# Tuning a minibinder against a DUF4123 domain-containing protein

Our target is a DUF4123 domain-containing protein from Enterobacteriaceae.

Target sequence: MINDMTEHMFSLQREENSRKLYVLVDGAQYERFYSDELYESKSVKSLFEHSEDRKIAFAGPWLLDITILGSDWLKKINALELKYPSVSWMLSSLAINDLVLHLNGNLKIVLPNNEIAMLRYYDPRVLIYLPDVLTKEQFQSFTTGIVAWGFLYEDEYHYII

Starting minibinder: MIRLKNENVKYSIREREVEGVKVKEVHITFGDKTLTLFFKVSDDESDAEKAKKVALLYLSLLD

Co-folded model of the target and the binder:
Amino acid sequence: MINDMTEHMFSLQREENSRKLYVLVDGAQYERFYSDELYESKSVKSLFEHSEDRKIAFAGPWLLDITILGSDWLKKINALELKYPSVSWMLSSLAINDLVLHLNGNLKIVLPNNEIAMLRYYDPRVLIYLPDVLTKEQFQSFTTGIVAWGFLYEDEYHYII
Amino acid sequence: MIRLKNENVKYSIREREVEGVKVKEVHITFGDKTLTLFFKVSDDESDAEKAKKVALLYLSLLD
């Protein structure tokens, strides 16, 4: 078994030096699998920590800069994604804090009755359906700045872009 | 924030209680598929352990 998605991401990264490989991790699944919580660093960011959702930040989305963190983290996240629907991978030239800001802007969905739900796209079971749920214009905005976005779902790698 | 406005998508809201927790969810349907999302429904502001239990309950409801 070759991780063809990771190979493809690295191929695209070699096309442009500024591209970084990020992974978006469902913190609840991470804690479920490892019995440990993620914690913030320069290369690991909680999307919820500095928002109204801070109390559940451990269980929310986490963005990891795999290009900086390296192969030990890559292996750790690969083990997680094989067990639980929990992980997606993004190639982007955005700096980590800019990508966090963009991703945070898309965590809520407003229903026609003006109620607000959490758009849990950091869960592959949600992410797989976003191209169908969002309008074409909304999806283009959602993926702005992201060159490729792929993830394991039902034992196959999928790309939404 | 993203406003749900795709004409090919419908939604419904369901409230129920599971293990003493009020669960409010939205079911977004398109074709023969359904996506389930949760509203932020918690008035417990002070107890991190309770918040953790609720977050893990939500995860189990999607399994």

Every structure and binding effect we discuss comes from computation, and none has been measured.

## Round 1: E45I and D63Q

The E45I, D63Q variant is predicted to bind worse, so we drop it. The binder's last residue, Asp63, forms salt bridges with target Arg32 and Arg125, while neutral glutamine finds no steady partner. Loop residue 45 loses its backbone hydrogen bond to target Lys55, and binder Lys40 lets go of target Asp53. The lost charge pairing probably contributes.

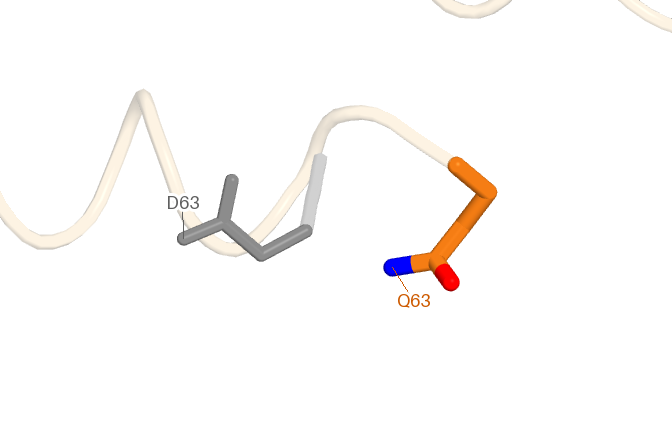
D63Q, with the old binder overlaid on the new pose and no target residue near enough to draw; close-ups show old side chains in gray, new ones in orange and target residues in blue. Here and below, any dashes link polar atoms that lie close in one sampled model; only those that persist from model to model count as bonds in the text.

## Round 2: L35E and A55V

When we model L35E with A55V, the complex is greatly destabilized. Leu35, on the binder's third strand, lies against target Val126 and Tyr129. Glutamate hydrogen-bonds to the tyrosine but leaves the valine, and a charge on this greasy patch is likely costly. In the binder's helix, residue 55 moves from target Ile56 to Ala59.

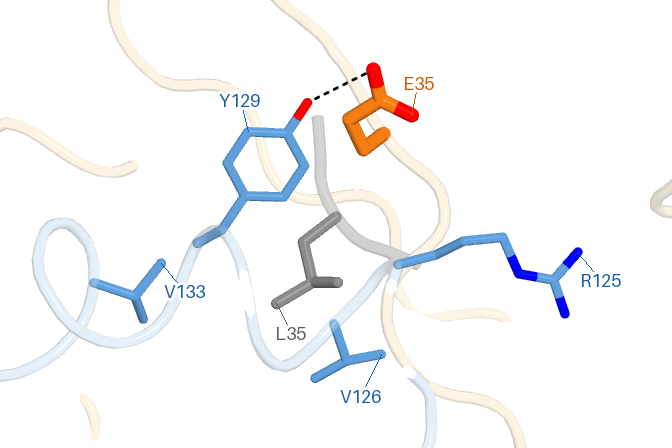
L35E beside target Arg125, Val126, Tyr129 and Val133.

## Round 3: V9I, K24L, K52R and L62V

The predicted effect of these mutations on binding is strongly unfavorable. Binder Ile9 reaches target Val133, Arg52 adds a salt bridge to target Glu37, and Val62 keeps the backbone hydrogen bond to target Arg125. But on the binder's second strand, Leu24 gives up lysine's salt bridge with target Glu115. That is a reasonable suspect, though we cannot separate it from its companions.

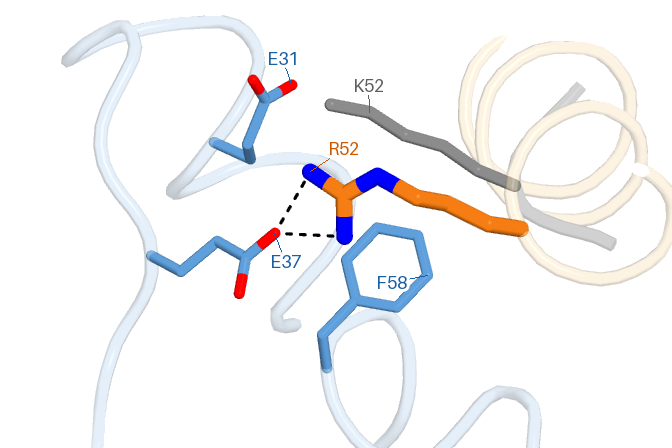
K52R with target Glu31, Glu37 and Phe58.

## Round 4: I2F, N6G, K40R and L59N

Our calculations indicate that this set strongly disfavors complex formation. Near the binder's N-terminus, Phe2 reaches target Gln138 and Phe142 but loses a backbone hydrogen bond to target Lys108. Glycine has no side chain to replace Asn6's hydrogen bonds to the backbone of target Asp132 and Val133. Binder Arg40 finds no lasting partner, and Asn59 trades packing on target Ala28 for a hydrogen bond to Arg125.

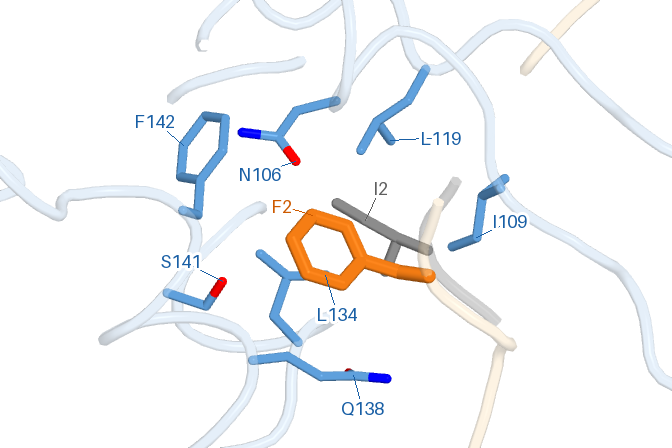
I2F among target Asn106, Leu134, Gln138 and Phe142.

## Round 5: K24R and I28M

Against the current lead, still our starting design, K24R with I28M is predicted to leave binding about the same. Binder Arg24 preserves the salt bridge with target Glu115. On the same strand, Met28 shifts from target Val133 to Ile109, exchanging one hydrophobic neighbor for another. Conserved chemistry may explain the tolerance, but we keep the lead.

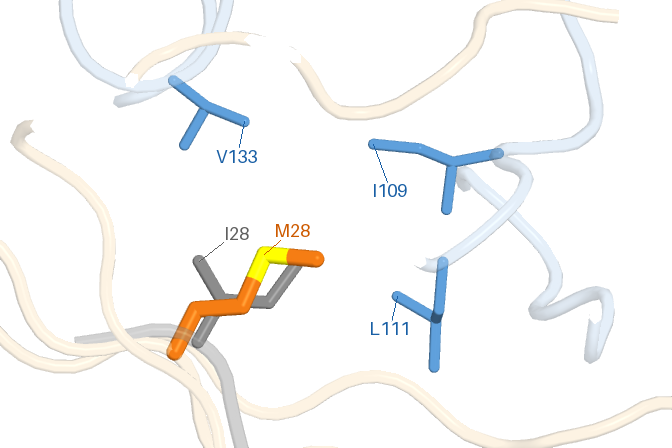
I28M near target Ile109, Leu111 and Val133.

## Round 6: M1Q and K40T

For the M1Q, K40T variant, we predict no real gain or loss. Binder Met1 rests on target Lys108, Val110 and Ile116, whereas glutamine only grazes Gly105. Loop residue 40 leaves target Glu52 and Asp53 and settles against Lys108 and Met118. Either the old contacts matter little or the changes offset each other. Neither mutation is carried forward.

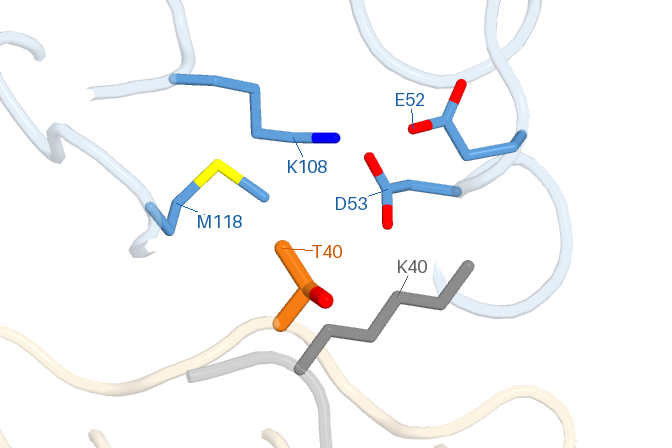
K40T with target Glu52, Asp53, Lys108 and Met118.

## Round 7: Y11R and S46Y

Modeling Y11R with S46Y severely destabilizes the complex. Tyr11, on the binder's first strand, covers target Leu111 and Pro112 and hydrogen-bonds to the backbone of Asn113, while binder Ser46 only brushes target Lys55. The variant cannot be placed reliably, so we have no new contacts to interpret. Replacing a well-seated ring with a charge is a plausible cause, but only a guess.

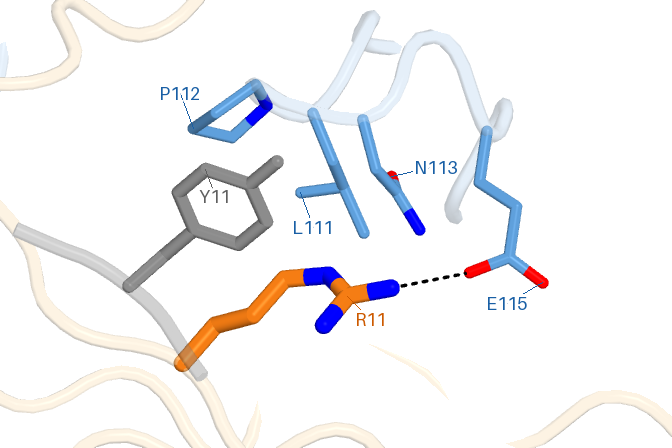
Y11R near target Leu111, Pro112, Asn113 and Glu115.

## Round 8: L4V and Y11T

This pair has a large, unfavorable effect on predicted binding. Both side chains shrink. Binder Val4 keeps its backbone hydrogen bond to target Val110, but swaps target Pro112 for Leu111. Binder Thr11 touches Pro112 and loses both Leu111 and the hydrogen bond to Asn113. This stretch of the target seems to need larger side chains to cover it.

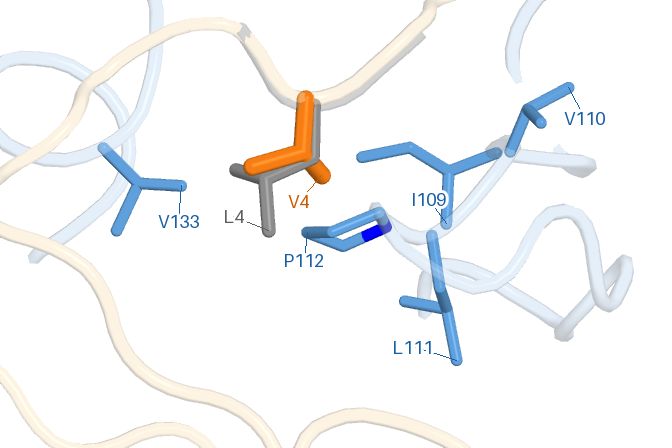
L4V beside target Ile109 through Pro112, and Val133.

## Round 9: M1L, I2M, L37D and K40N

By our calculations, these mutations strongly disfavor the complex. Binder Leu1 and Met2 keep some packing but lose backbone hydrogen bonds to target Gly105 and Lys108, and Asn40 has no steady partner. On the third strand, Asp37 gains a salt bridge with target Arg120 while giving up leucine's packing on target Leu119 and Val126. As in round 2, new polar bonds may not repay lost hydrophobic cover.

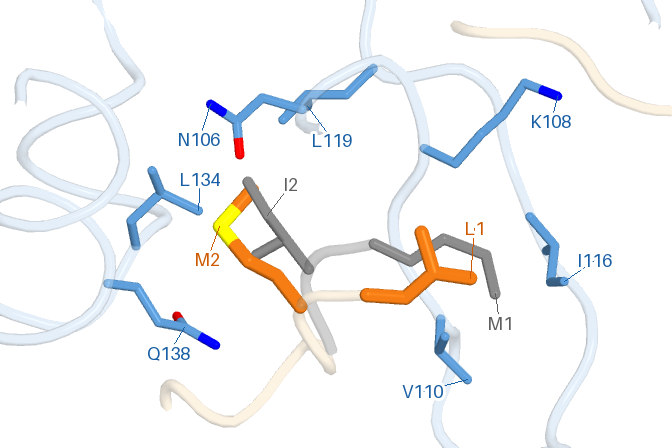
I2M and M1L with target Asn106, Lys108, Val110, Ile116 and Leu134.

## Round 10: I2P and K24E

Compared with the current lead, I2P with K24E is expected to make a far poorer binder. Proline has no amide hydrogen to donate, and binder residue 2 loses its backbone bond to target Lys108, along with its packing on Asn106 and Leu134. Binder Glu24 puts a negative charge beside target Glu115, presumably turning attraction into repulsion. Either could account for the result.

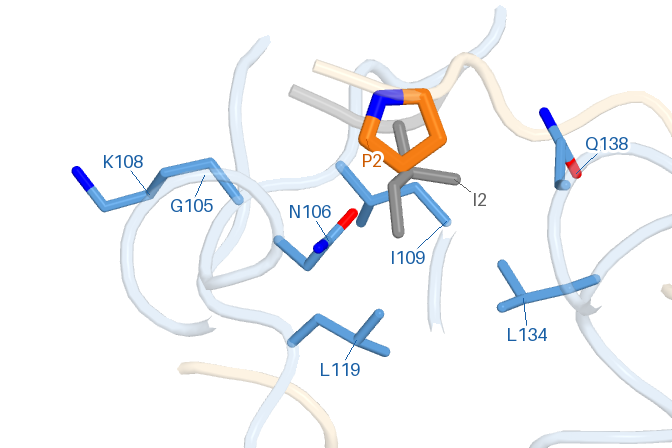
I2P near target Asn106, Lys108, Leu134 and Gln138.

## Round 11: L4F and D63F

The L4F, D63F variant is another we drop, with much weaker predicted binding. Binder Phe4 keeps leucine's contacts with target Ile109, Val110 and Pro112. Binder Phe63 leans on target Arg125 but cannot form aspartate's salt bridges. Elsewhere, binder Phe38 loses its backbone hydrogen bond to target Met118. Together with round 1, this suggests that the terminal acid is useful.

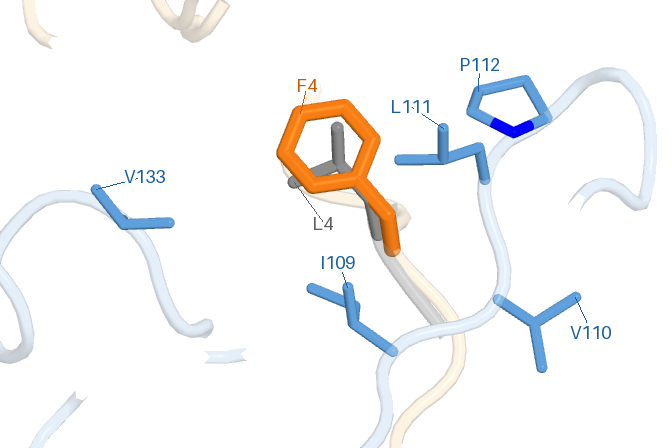
L4F with target Ile109 through Pro112, and Val133.

## Round 12: K5E and L35I

When K5E and L35I are modeled, the complex is stabilized, and this becomes the current lead. Binder Glu5 adds a hydrogen bond to target Gln138, which lysine merely lay against. Unlike the glutamate of round 2, Ile35 keeps both target Val126 and Tyr129 covered, and its strand neighbors Thr36 and Leu37 now engage target Arg120. We cannot say which mutation earns the gain.

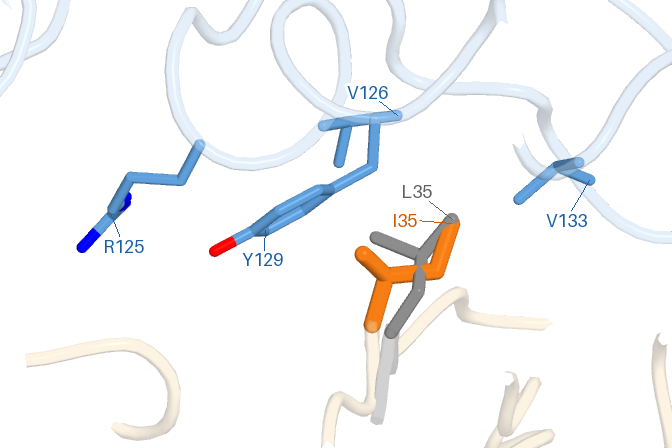
L35I against target Arg125, Val126, Tyr129 and Val133.

## Round 13: A51F and L59D

The computed effect of these helix mutations on binding is unfavorable. Binder Phe51 gains packing on target Ile56 and Ala59. Binder Asp59 leaves target Ala28 and Arg32 and forms salt bridges with Arg120 and Arg125, but it also sits near the target's Asp26 and Asp123. Those like charges may cancel the benefit, and binder Thr36 and Leu37 lose their hold on Arg120.

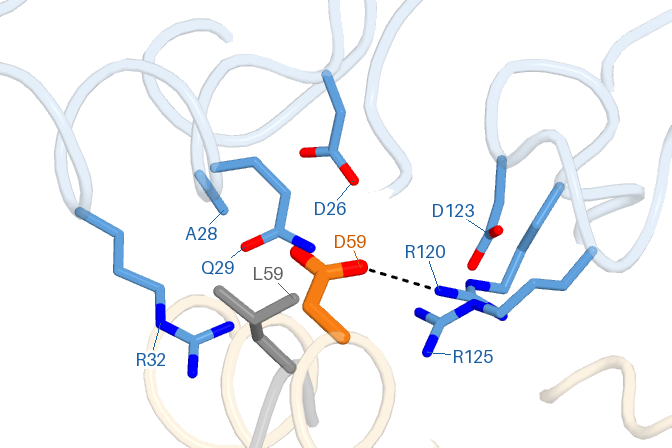
L59D among target Asp26, Ala28, Gln29, Arg32, Arg120, Asp123 and Arg125.

## Round 14: M1D, I2Y, N6F and V9L

Our calculations show this N-terminal set strongly disfavoring the complex. The pose shifts, and binder Phe6 takes over backbone pairing with target Val110, which Tyr2 loses. Asp1 has no stable contact, Leu9 moves from target Val133 to Pro112, and Asn6's hydrogen bonds to target Asp132 and Val133 are gone. The segment appears to have slipped out of register.

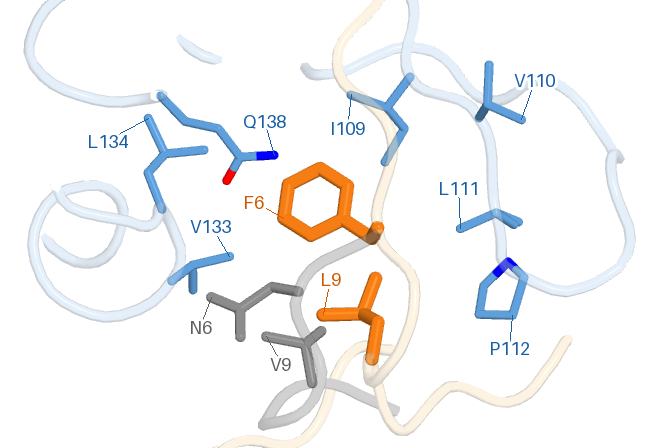
N6F and V9L, with the old binder overlaid on the new pose, near target Ile109 through Pro112, Val133 and Leu134.

## Round 15: E17V and F39I

Against the current lead, E17V with F39I is predicted to give a better binder, so we carry both forward. Position 17, on the binder's first strand, makes no steady target contact either way, though valine generally suits strands. Binder Ile39 keeps target Glu115 and Ala117 but leaves Leu111 and Ile116, while binder Lys40 regains its salt bridge with target Asp53. These contacts do not clearly explain the gain.

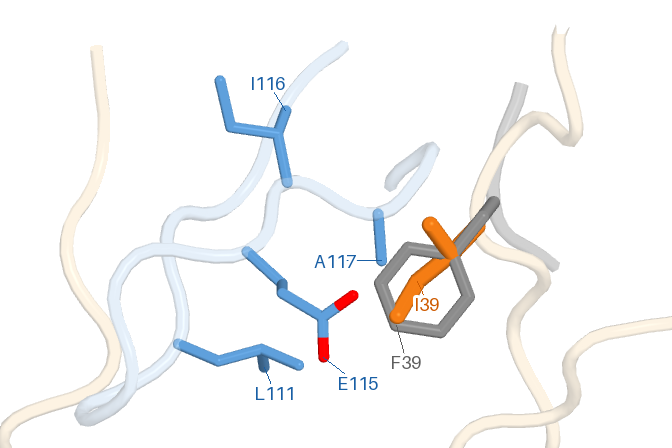
F39I beside target Leu111, Glu115, Ile116 and Ala117.

## Round 16: L4F, K40V, D43H and K52L

This variant is a keeper, with better predicted binding, and becomes the current lead. Binder Val40 rests on target Lys108, Ala117 and Met118 and pairs its backbone with Ile116. Binder His43 hydrogen-bonds to target Glu52 and Asp53, the partners Lys40 leaves behind, where aspartate made no steady contact. Binder Leu52 trades target Glu31 and Phe58 for Ile56.

Phe4 again keeps leucine's contacts, which makes D63F the likelier culprit in round 11. Binder Glu5 loses target Gln138, so that bond appears dispensable. The credit belongs to the set as a whole.

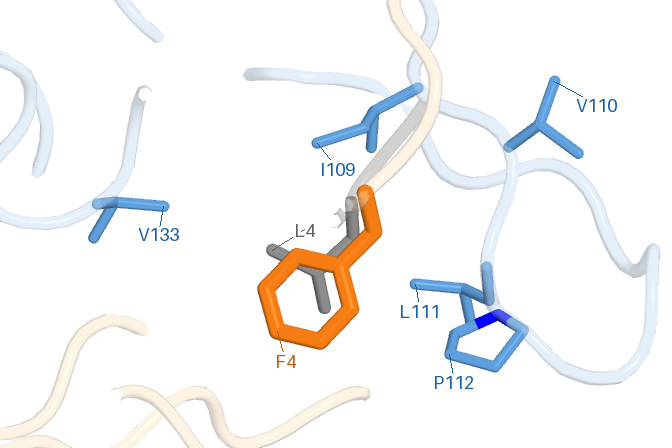
L4F alongside target Ile109 through Pro112, and Val133.

## Round 17: V40T and L56V

In the model, V40T with L56V greatly destabilizes the complex. Binder Thr40 keeps the backbone pairing and adds a hydrogen bond to target Ile116, but loses Ala117. In the helix, Leu56 packs against target Phe48 and Ala59, whereas the shorter valine hardly reaches the target. Lost packing at either site could be responsible.

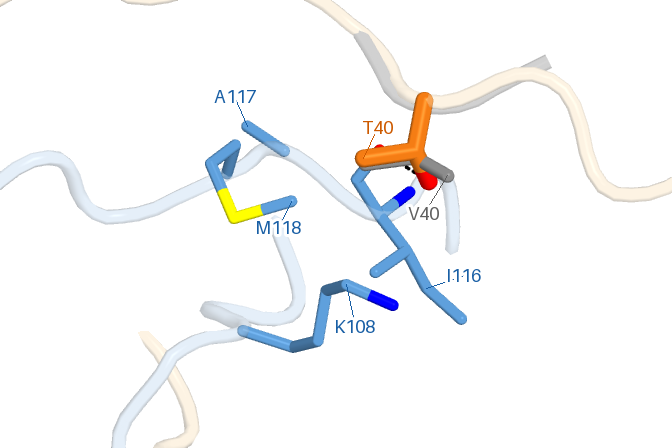
V40T with target Lys108, Ile116, Ala117 and Met118.

## Round 18: R3T, N6W, I13T and H43R

The predicted effect of this set on binding is unfavorable. Binder Arg43 forms salt bridges with target Glu52 and Asp53, which looks like a good match. However, Thr3 loses arginine's contacts with target Val110 and Asn114, and Trp6 trades the hydrogen bonds to target Asp132 and Val133 for packing on Pro112. Binder residue 13 had little contact to lose, so the N-terminal losses seem the likelier cause.

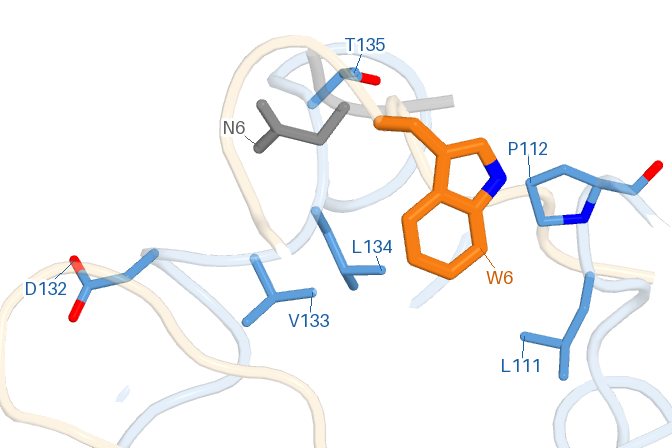
N6W near target Leu111, Pro112, Asp132 and Val133.

## Round 19: K33L and K53Q

Our calculations indicate that K33L with K53Q strongly disfavors complex formation. Binder Lys33, on the third strand, lies along target Tyr129, which leucine only skims. In the helix, Gln53 keeps lysine's packing on target Ile56 and Phe58. Binder Phe30, Ile35 and Thr36 lose contacts with target Val133, Val126 and Arg120, respectively, suggesting that the sheet sits less snugly.

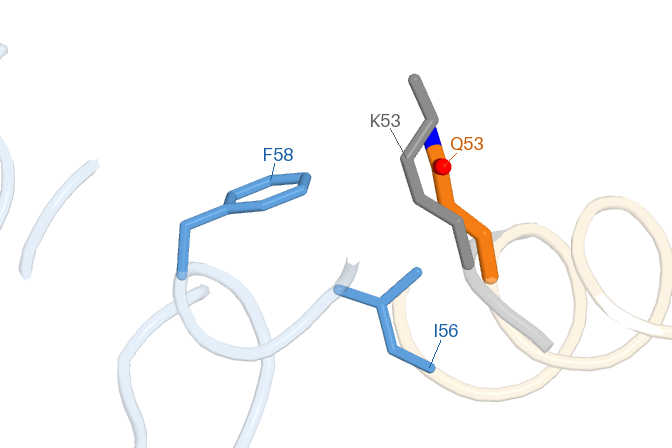
K53Q against target Ile56 and Phe58.

## What this target wants from a binder

The best design comes from round 16 and carries L4F, K5E, E17V, L35I, F39I, K40V, D43H and K52L. It is predicted to bind far better than the start, with a confidently modeled interface.

Final minibinder: MIRFENENVKYSIRERVVEGVKVKEVHITFGDKTITLFIVVSHDESDAEKALKVALLYLSLLD

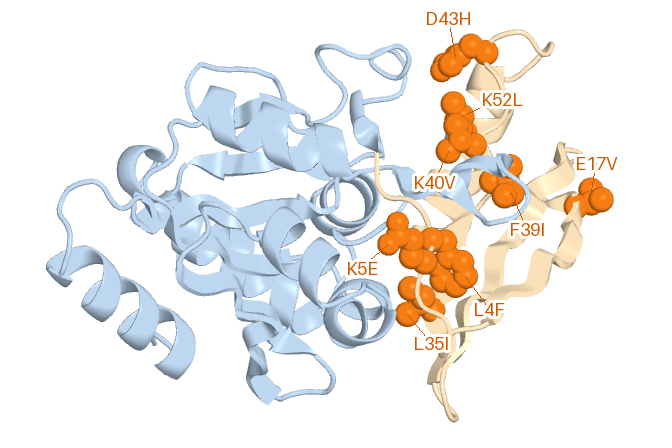
The final complex, with the target in pale blue, the binder in pale orange and side chains that differ from the start as orange spheres.

Because mutations always came in groups, our lessons about single positions are inferences. The predictions favor backbone pairing from binder residues 2 and 4 to target Val110, and from residues 38 and 40 to target Met118 and Ile116. Around those bonds, they favor hydrophobic cover: isoleucine at 2, leucine or phenylalanine at 4, tyrosine at 11 over target Leu111 and Pro112, and valine at 40. They also favor aliphatic residues at 35 and 37 over target Val126, and leucines at 52 and 56 against target Ile56 and Phe48.

Polar groups are favored where they have matching partners. That means binder Asn6 at the backbone of target Asp132 and Val133, lysine or arginine at 24 facing target Glu115, His43 at target Glu52 and Asp53, and Asp63 near target Arg32. Binder Arg3 and Lys33 also look worth keeping, apparently in part for the packing of their long side chains.

The predictions argue against acids at binder positions 24, 35, 37 and 59, against shrinking residues 4, 11 or 56, and against rewriting the N-terminal segment wholesale. In these models, a new salt bridge is no guarantee of improvement, especially when it costs hydrophobic packing.